The target is the conjugative transfer protein MobI(A/C) from Pseudoxanthomonas.

Target sequence: MTLAKQIQQVIQSVDAWDDTFIRQAETLVKNFRQERIARQAEWFRETASRGRPRGRHNIEAWCPLNLFARKHNGSLQIYWQLVYRDRSTKSIGYKHLAKKRSGGYDLRRLLAHAKSFERDLVAEYEEEAQLQRLRWAQVTGLKRNLTQLAAANGAEGSLMKRRRGKES

Starting binder sequence: MRRRRERRREQRRRIDREMLLFRALLSALLRLQARLIKARRRARRGGGHGHGDDDFDAIARLTARILRLLAALRAVARLLQSLLTSE

The two are predicted to dock like this:
């Protein structure tokens, strides 16, 4: 059982990495929002100093493109959505943006929704998001291989399965 | 400024290298495990009439190699956990 015990210890280590990846993705989202707020505020100050255009030419005021992170069905998702405000109901609507088959975004299609002051920021954050997505995919593959190794050496898979099952 | 960005990129590269090493070690372990299974099956089919000592020697050698690679895999897993936590 020494071999089986050592395999179980590796599995426990790799399973513990999930929370770290999720927290990193949540930090990425938080940092994007903070930096975007700062750039938007600077853009408004510059616009106000030159006199705002008459009427409602505030297209640059609303940034529909937003970054999100969540764990869904056991998988980390880092994704962009368009966020709309429905003025009649005062509710918030969301429109999903399609990823490429590889899991990243077509940057041109993404930037088409970005305001001028955030274009570089969106590109920077999508680059980082893609690095995080690829790392998650690597770890998911490693977990499959570890499960295969554990199954070949007895009941480690059964033990992990019972501990992860819901009890109610 | 620039030093902070360079440090972050170097940390990321280090994590990527250790992830590749982890995968390589795990792939080697899976191949050795497959060989161990085959060796065990041959030992069972031999029925004690063939060269059963050769089969037991092969099983012992494969088991020792698997244990050594698993120790290396555990070491890489610990390093990765430290690197990921500090990021």
């Amino acid at each position: 059982m020494t071999l089986a015990k050592q395999i179980q210890q590796v599995i426990q280590s790799v399973d513990a990495w999930d929370d770290t990846f999720i927290r990193q993705a949540e930090t990425l989202v938080k940092n994007f929002r903070q930096e975007r707020i700062a750039r938007q505020a600077e853009w408004f100050r510059e616009t106000a100093s030159r006199g705002r255009p008459r009427g409602r030419h505030n297209i640059e005021a609303w940034c529909p493109l937003n970054l999100f992170a969540r764990k869904h069905n056991g998988s980390l998702q880092i994704y962009w959505q368009l966020v709309y405000r429905d003025r009649s109901t005062k509710s918030i609507g969301y429109k999903h943006l399609a990823k490429k088959r590889s899991g990243g975004y077509d940057l041109r299609r993404l930037l088409a929704h970005a305001k001028s002051f955030e274009r570089d920021l969106v590109a920077e954050y999508e680059e980082e998001a893609q690095l995080q997505r690829l790392r998650w995919a690597q770890v998911t593959g490693l977990k499959r291989n570890l499960t295969q190794l554990a199954a070949a050496n007895g009941a480690e898979g059964s033990l992990m399965k019972r501990r992860r099952g819901k009890e109610s | 400024m620039r030093r902070r960005r360079e440090r972050r990129r170097e940390q990321r590269r280090r994590i990527d290298r250790e992830m590749l090493l982890f995968r390589a070690l795990l792939s080697a372990l899976l191949r050795l495990q497959a060989r161990l299974i085959k060796a065990r099956r041959r030992a069972r089919r031999g029925g004690g009439h063939g060269h059963g000592d050769d089969d037991f020697d092969a099983i012992a050698r494969l088991t020792a190699r698997i244990l050594r690679l698993l120790a290396a895999l555990r070491a890489v897993a610990r390093l990765l956990q430290s690197l990921l936590t500090s990021e």

All structures and outcomes here are computed predictions, not laboratory measurements.

The first candidate is L30Q, in the binder's first helix, where leucine packs against target N145, Q148 and L149. It ranks worse than the starting design and is dropped. Glutamine keeps only N145, and binder Q33 loses target A152. Thinner nonpolar packing may outweigh the salt bridges that appear elsewhere.

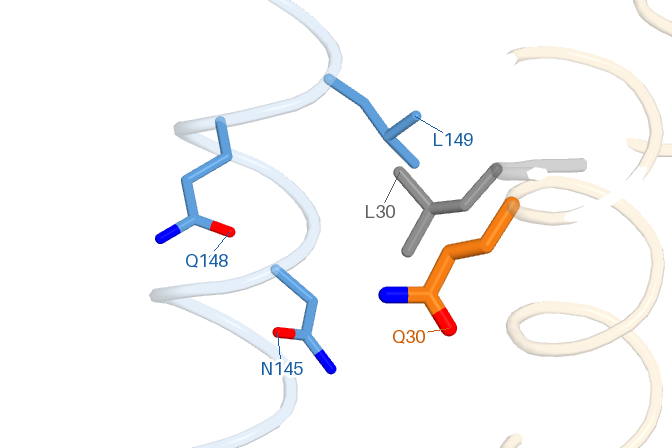
L30Q beside target N145, Q148 and L149, with the old side chain in gray, the new one in orange and the target in blue. These views use one predicted model apiece and draw its polar contacts as dashes; the discussion ignores those that don't recur across predictions.

L73E/L80M/L84I replaces three leucines in the second helix. L73 touches target V10, L80 touches W17, and L84 lies against W17 and F21 while making a backbone hydrogen bond to Q24. Predicted affinity holds level, so the starting design stays. The replacements keep these contacts and I84 adds target T20, which may explain why the set is tolerated.

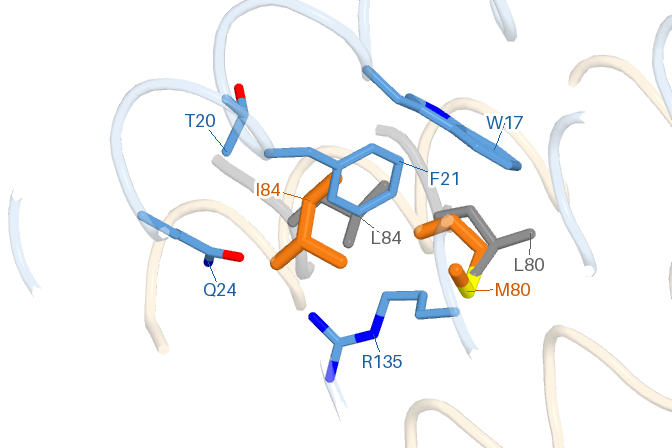
L84I and L80M with target W17, T20, F21, Q24 and R135.

In Q11I/L67S/E87L, the original Q11 has no lasting target contact, L67 rests on target L3, and the terminal E87 makes a hydrogen bond to target Q24 and a salt bridge to R135. This candidate ranks better and becomes the best design so far. S67 hydrogen-bonds to target Q6, I11 stays clear of the interface, and L87 only grazes its former partners. A small hydroxyl plausibly suits the glutamine's amide, but no single substitution can take the credit.

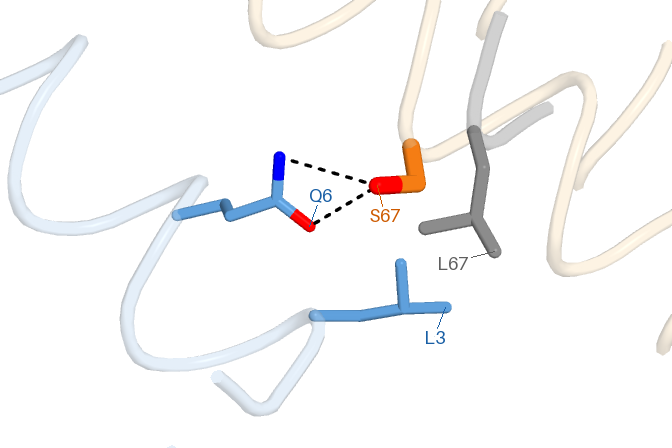
L67S with target L3 and Q6.

L80F enlarges a second-helix residue that sits on target W17. The calculation shows no preference, and leucine stays. The ring also reaches target F21, but binder M19 and L84 lose W17, so the gain may be cancelled out.

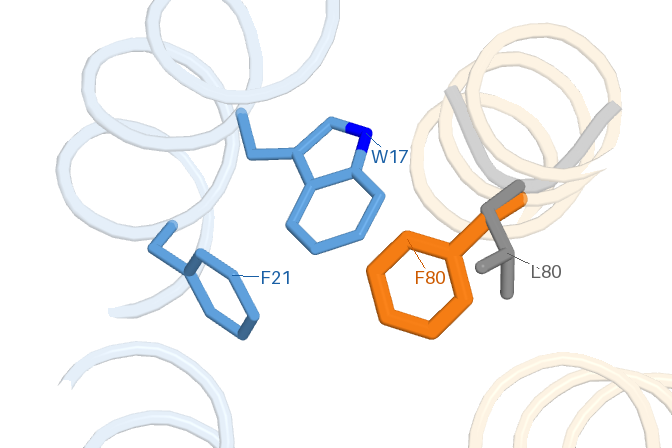
L80F with target W17 and F21.

M19Q/T63Y/A71L involves both helices. M19 packs against target W17, Q138 and L142, T63 meets L3, and A71 skims Q6. The modelled interaction gets weaker, and the set is discarded. Y63 adds a hydrogen bond to the backbone of target L3 and L71 still only skims Q6, while Q19 has just faint contact with R135, Q138 and V139. Losing methionine's greasy packing is a likely cause, though it is not isolated.

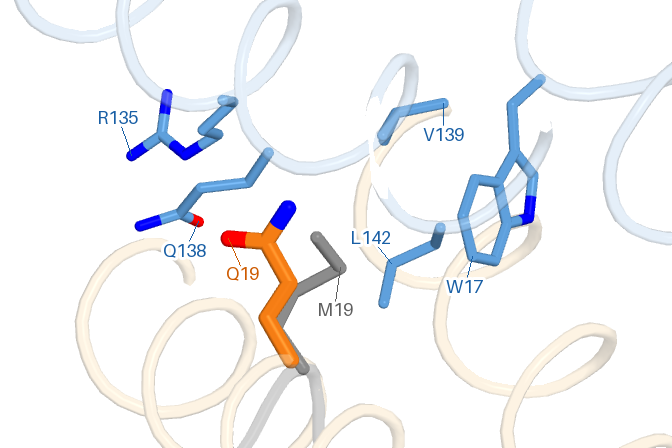
M19Q with target W17, R135, Q138, V139 and L142.

L84F alters the leucine near the end of the second helix that touches target W17, F21 and Q24. It is predicted to boost binding and is carried forward in the best design so far. Phenylalanine keeps those contacts and reaches target R135, while binder R8 gains a salt bridge to target E128. The broad ring probably fills the space among the aromatics and the arginine more fully.

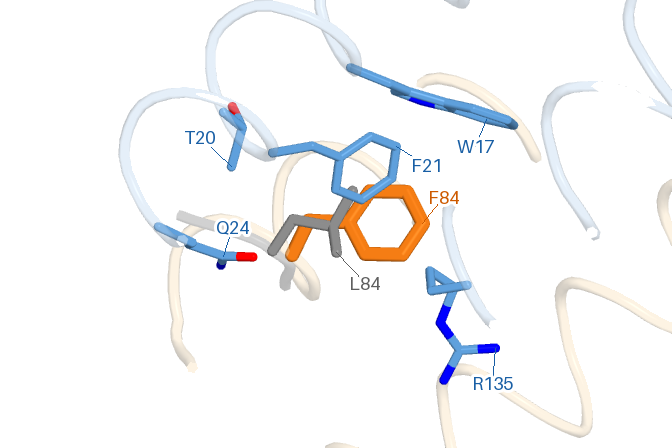
L84F with target W17, T20, F21, Q24 and R135.

I15L swaps isomers at a first-helix position that brushes target R135. Predicted affinity falls, so isoleucine is retained. Leucine makes equally light contact, but the neighboring binder D16 loses its salt bridge to R135, which suggests an indirect cost.

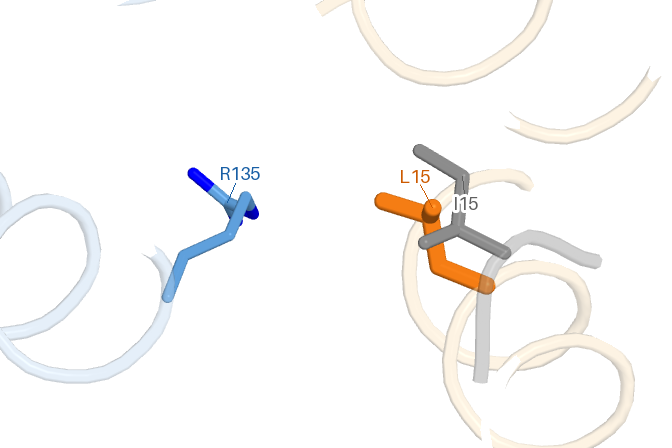
I15L with target R135.

The next candidate is M19L/R23F/F84Y. M19 contacts target W17, Q138 and L142, R23 leans on L142, and F84 meets W17, F21, Q24 and R135. It ranks far worse than the best design so far and is set aside. F23 and Y84 keep their predecessors' partners, but L19 merely grazes Q138. Binder F22 loses target W17, and the salt bridges from binder R8 and D16 vanish. The first helix may be seated less well, although the blame cannot be assigned to one substitution.

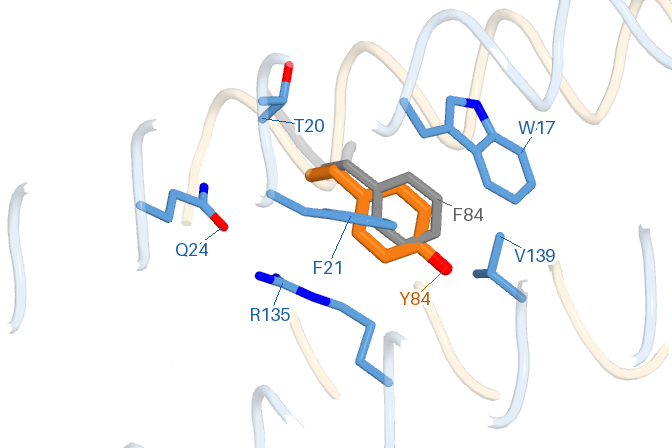
F84Y with target W17, T20, F21, Q24, R135 and V139.

L30V shortens the leucine lying across target N145, Q148 and L149. Predicted binding is essentially unchanged, and valine is not adopted. It hardly reaches L149, while binder Q33 gains a hydrogen bond to that residue's backbone. Full packing at position 30 appears dispensable in this design.

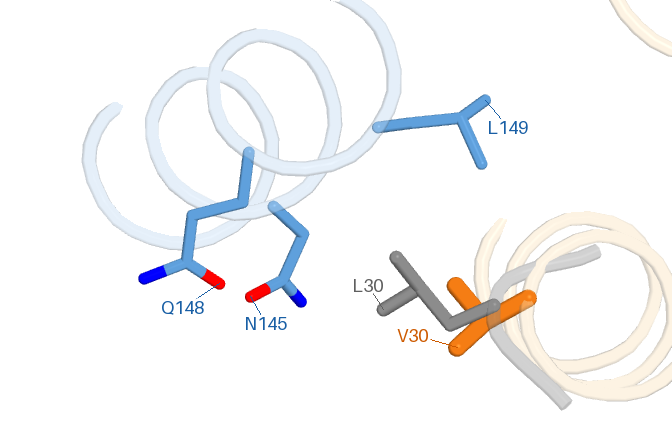
L30V with target N145, Q148 and L149.

I37T lies farther along the first helix, where isoleucine is in marginal contact with target A152. The ranking hardly moves, and I37 remains. Threonine has no persistent partner, but there was probably little to lose.

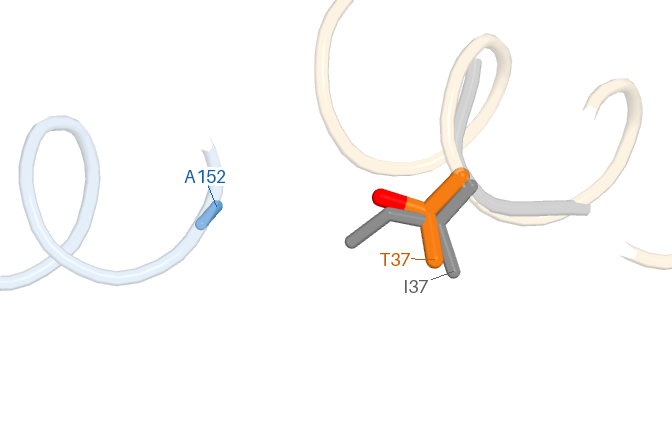
I37T with target A152.

R9A/L29I/L30Q changes an arginine with no steady target partner, a leucine on target L149, and the leucine spanning N145, Q148 and L149. The calculation neither favors nor disfavors the set, which is not kept. A9 stays off the target, I29 holds L149, and Q30 only brushes N145. The contacts do not explain why L30Q is tolerated here when it ranked worse alone in the starting design.

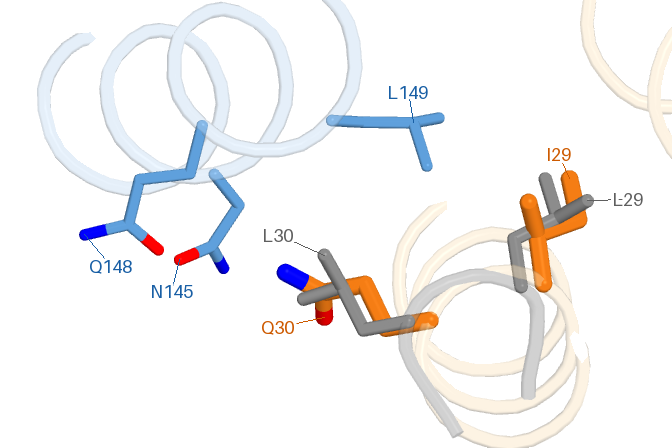
L30Q and L29I with target N145, Q148 and L149.

Q81E puts a charge on a second-helix residue that packs against target A16 and W17 and hydrogen-bonds to T20. The modelled interaction is about as strong as before, so glutamine stays. Glutamate keeps only W17, suggesting that the other contacts contribute little.

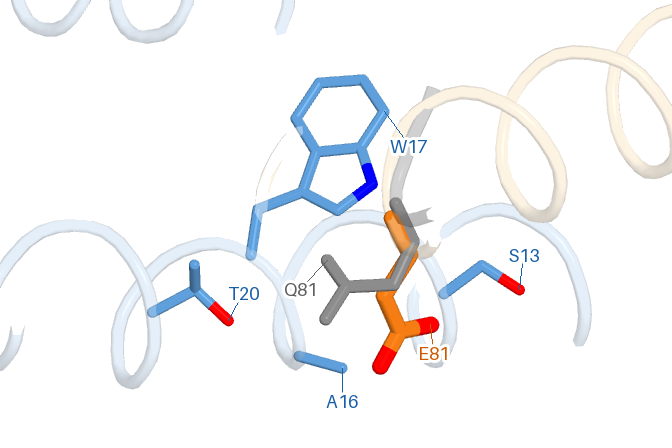
Q81E with target S13, A16, W17 and T20.

R74Y replaces a second-helix arginine that lies along target Q9 and hydrogen-bonds to it. The candidate ranks level with the best design so far, which stands. Tyrosine covers target Q9, V10 and S13, and this wider packing may offset the missing hydrogen bond.

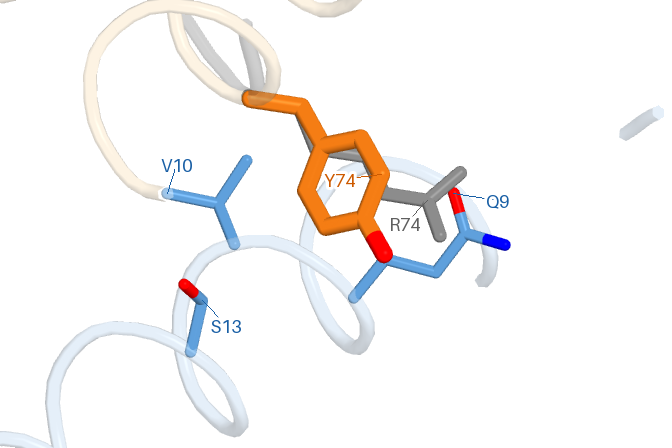
R74Y with target Q9, V10 and S13.

A77L enlarges a second-helix alanine that makes a backbone hydrogen bond with target W17. Predicted affinity falls sharply, and the substitution is rejected. Leucine packs on target V10, V14 and W17, but the hydrogen bond disappears, binder F22 loses V14 and W17, and binder L29 loses L149. The extra bulk probably crowds F22 out and shifts the first helix, a cost that new salt bridges elsewhere do not repay.

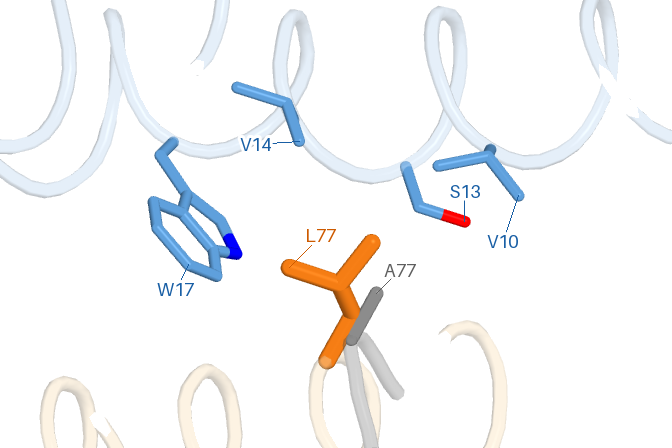
A77L with target V10, S13, V14 and W17.

In L30Q/Q81G/T85K, the old L30 covers target N145, Q148 and L149, Q81 contacts A16, W17 and T20, and T85 grazes T20. There is no clear change in predicted binding, and nothing is carried forward. Q30 and G81 make only light contact, while K85 packs on target T20. The lysine may compensate, or these positions may simply be forgiving.

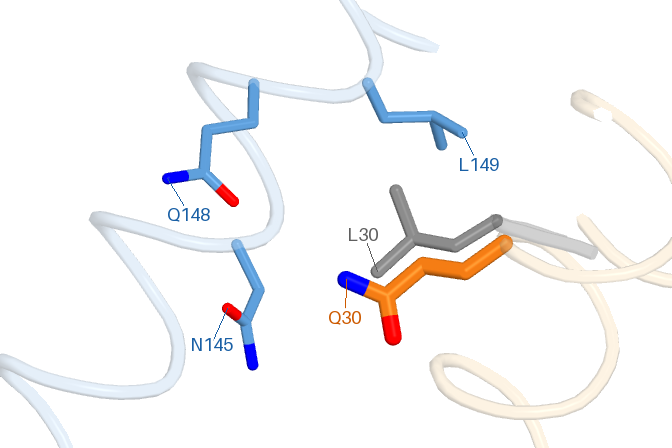
L30Q with target N145, Q148 and L149.

D16N/R23L/S67L acts on the aspartate paired with target R135, the arginine resting on L142, and the serine hydrogen-bonded to Q6. The combination is predicted to diminish binding and is dropped. N16 has no stable contact, L23 keeps L142, and L67 packs on target L3 and Q6 without hydrogen bonds. Losing polar pairings on both helices is a plausible cause, though their shares cannot be separated.

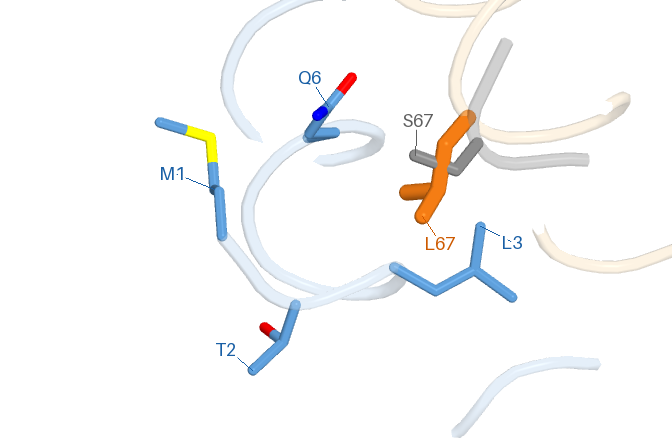
S67L with target M1, T2, L3 and Q6.

The best design overall is the starting binder with Q11I/L67S/L84F/E87L. It ranks better than the start, and its interface is predicted with confidence.

Final binder sequence: MRRRRERRREIRRRIDREMLLFRALLSALLRLQARLIKARRRARRGGGHGHGDDDFDAIARLTARISRLLAALRAVARLLQSLFTSL

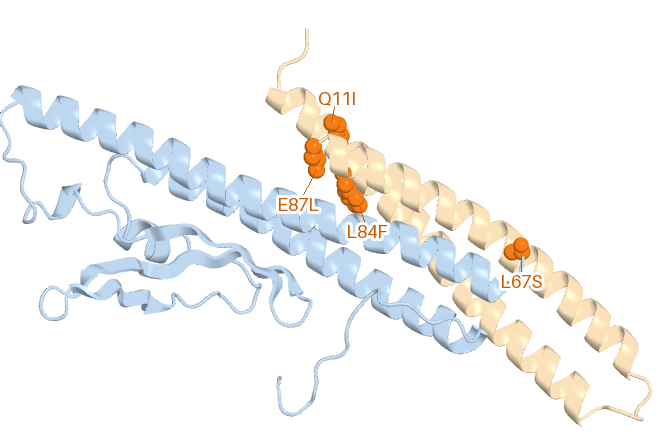
The whole final complex, with the target in pale blue, the binder in pale orange and side chains that differ from the start as orange spheres.

The predictions favor a binder whose two helices surround target W17 and cover the nearby nonpolar surface. Binder M19, F22 and L26 pack across target V14, W17, L142 and L146, while I66, L70, L73 and L80 run from target L3 to W17. The clearest single gain is phenylalanine at binder 84, against target W17, F21 and R135. The calculation also favors keeping binder 77 small, as alanine, apparently leaving room for F22.

Around this core, the favored design pairs binder R8 and R12 with target E128, binder D16 with target R135, and binder S67 with target Q6, although none of these residues was changed alone. Binder positions 37, 74, 80 and 81 accept the alternatives tried, and position 30 is forgiving in the improved design.

The predictions argue against bulk at binder 77 and against changes that disturb the D16 salt bridge, even one as mild as I15L. Replacing binder M19 or R23 also calls for caution, since every combination that did so ranks worse.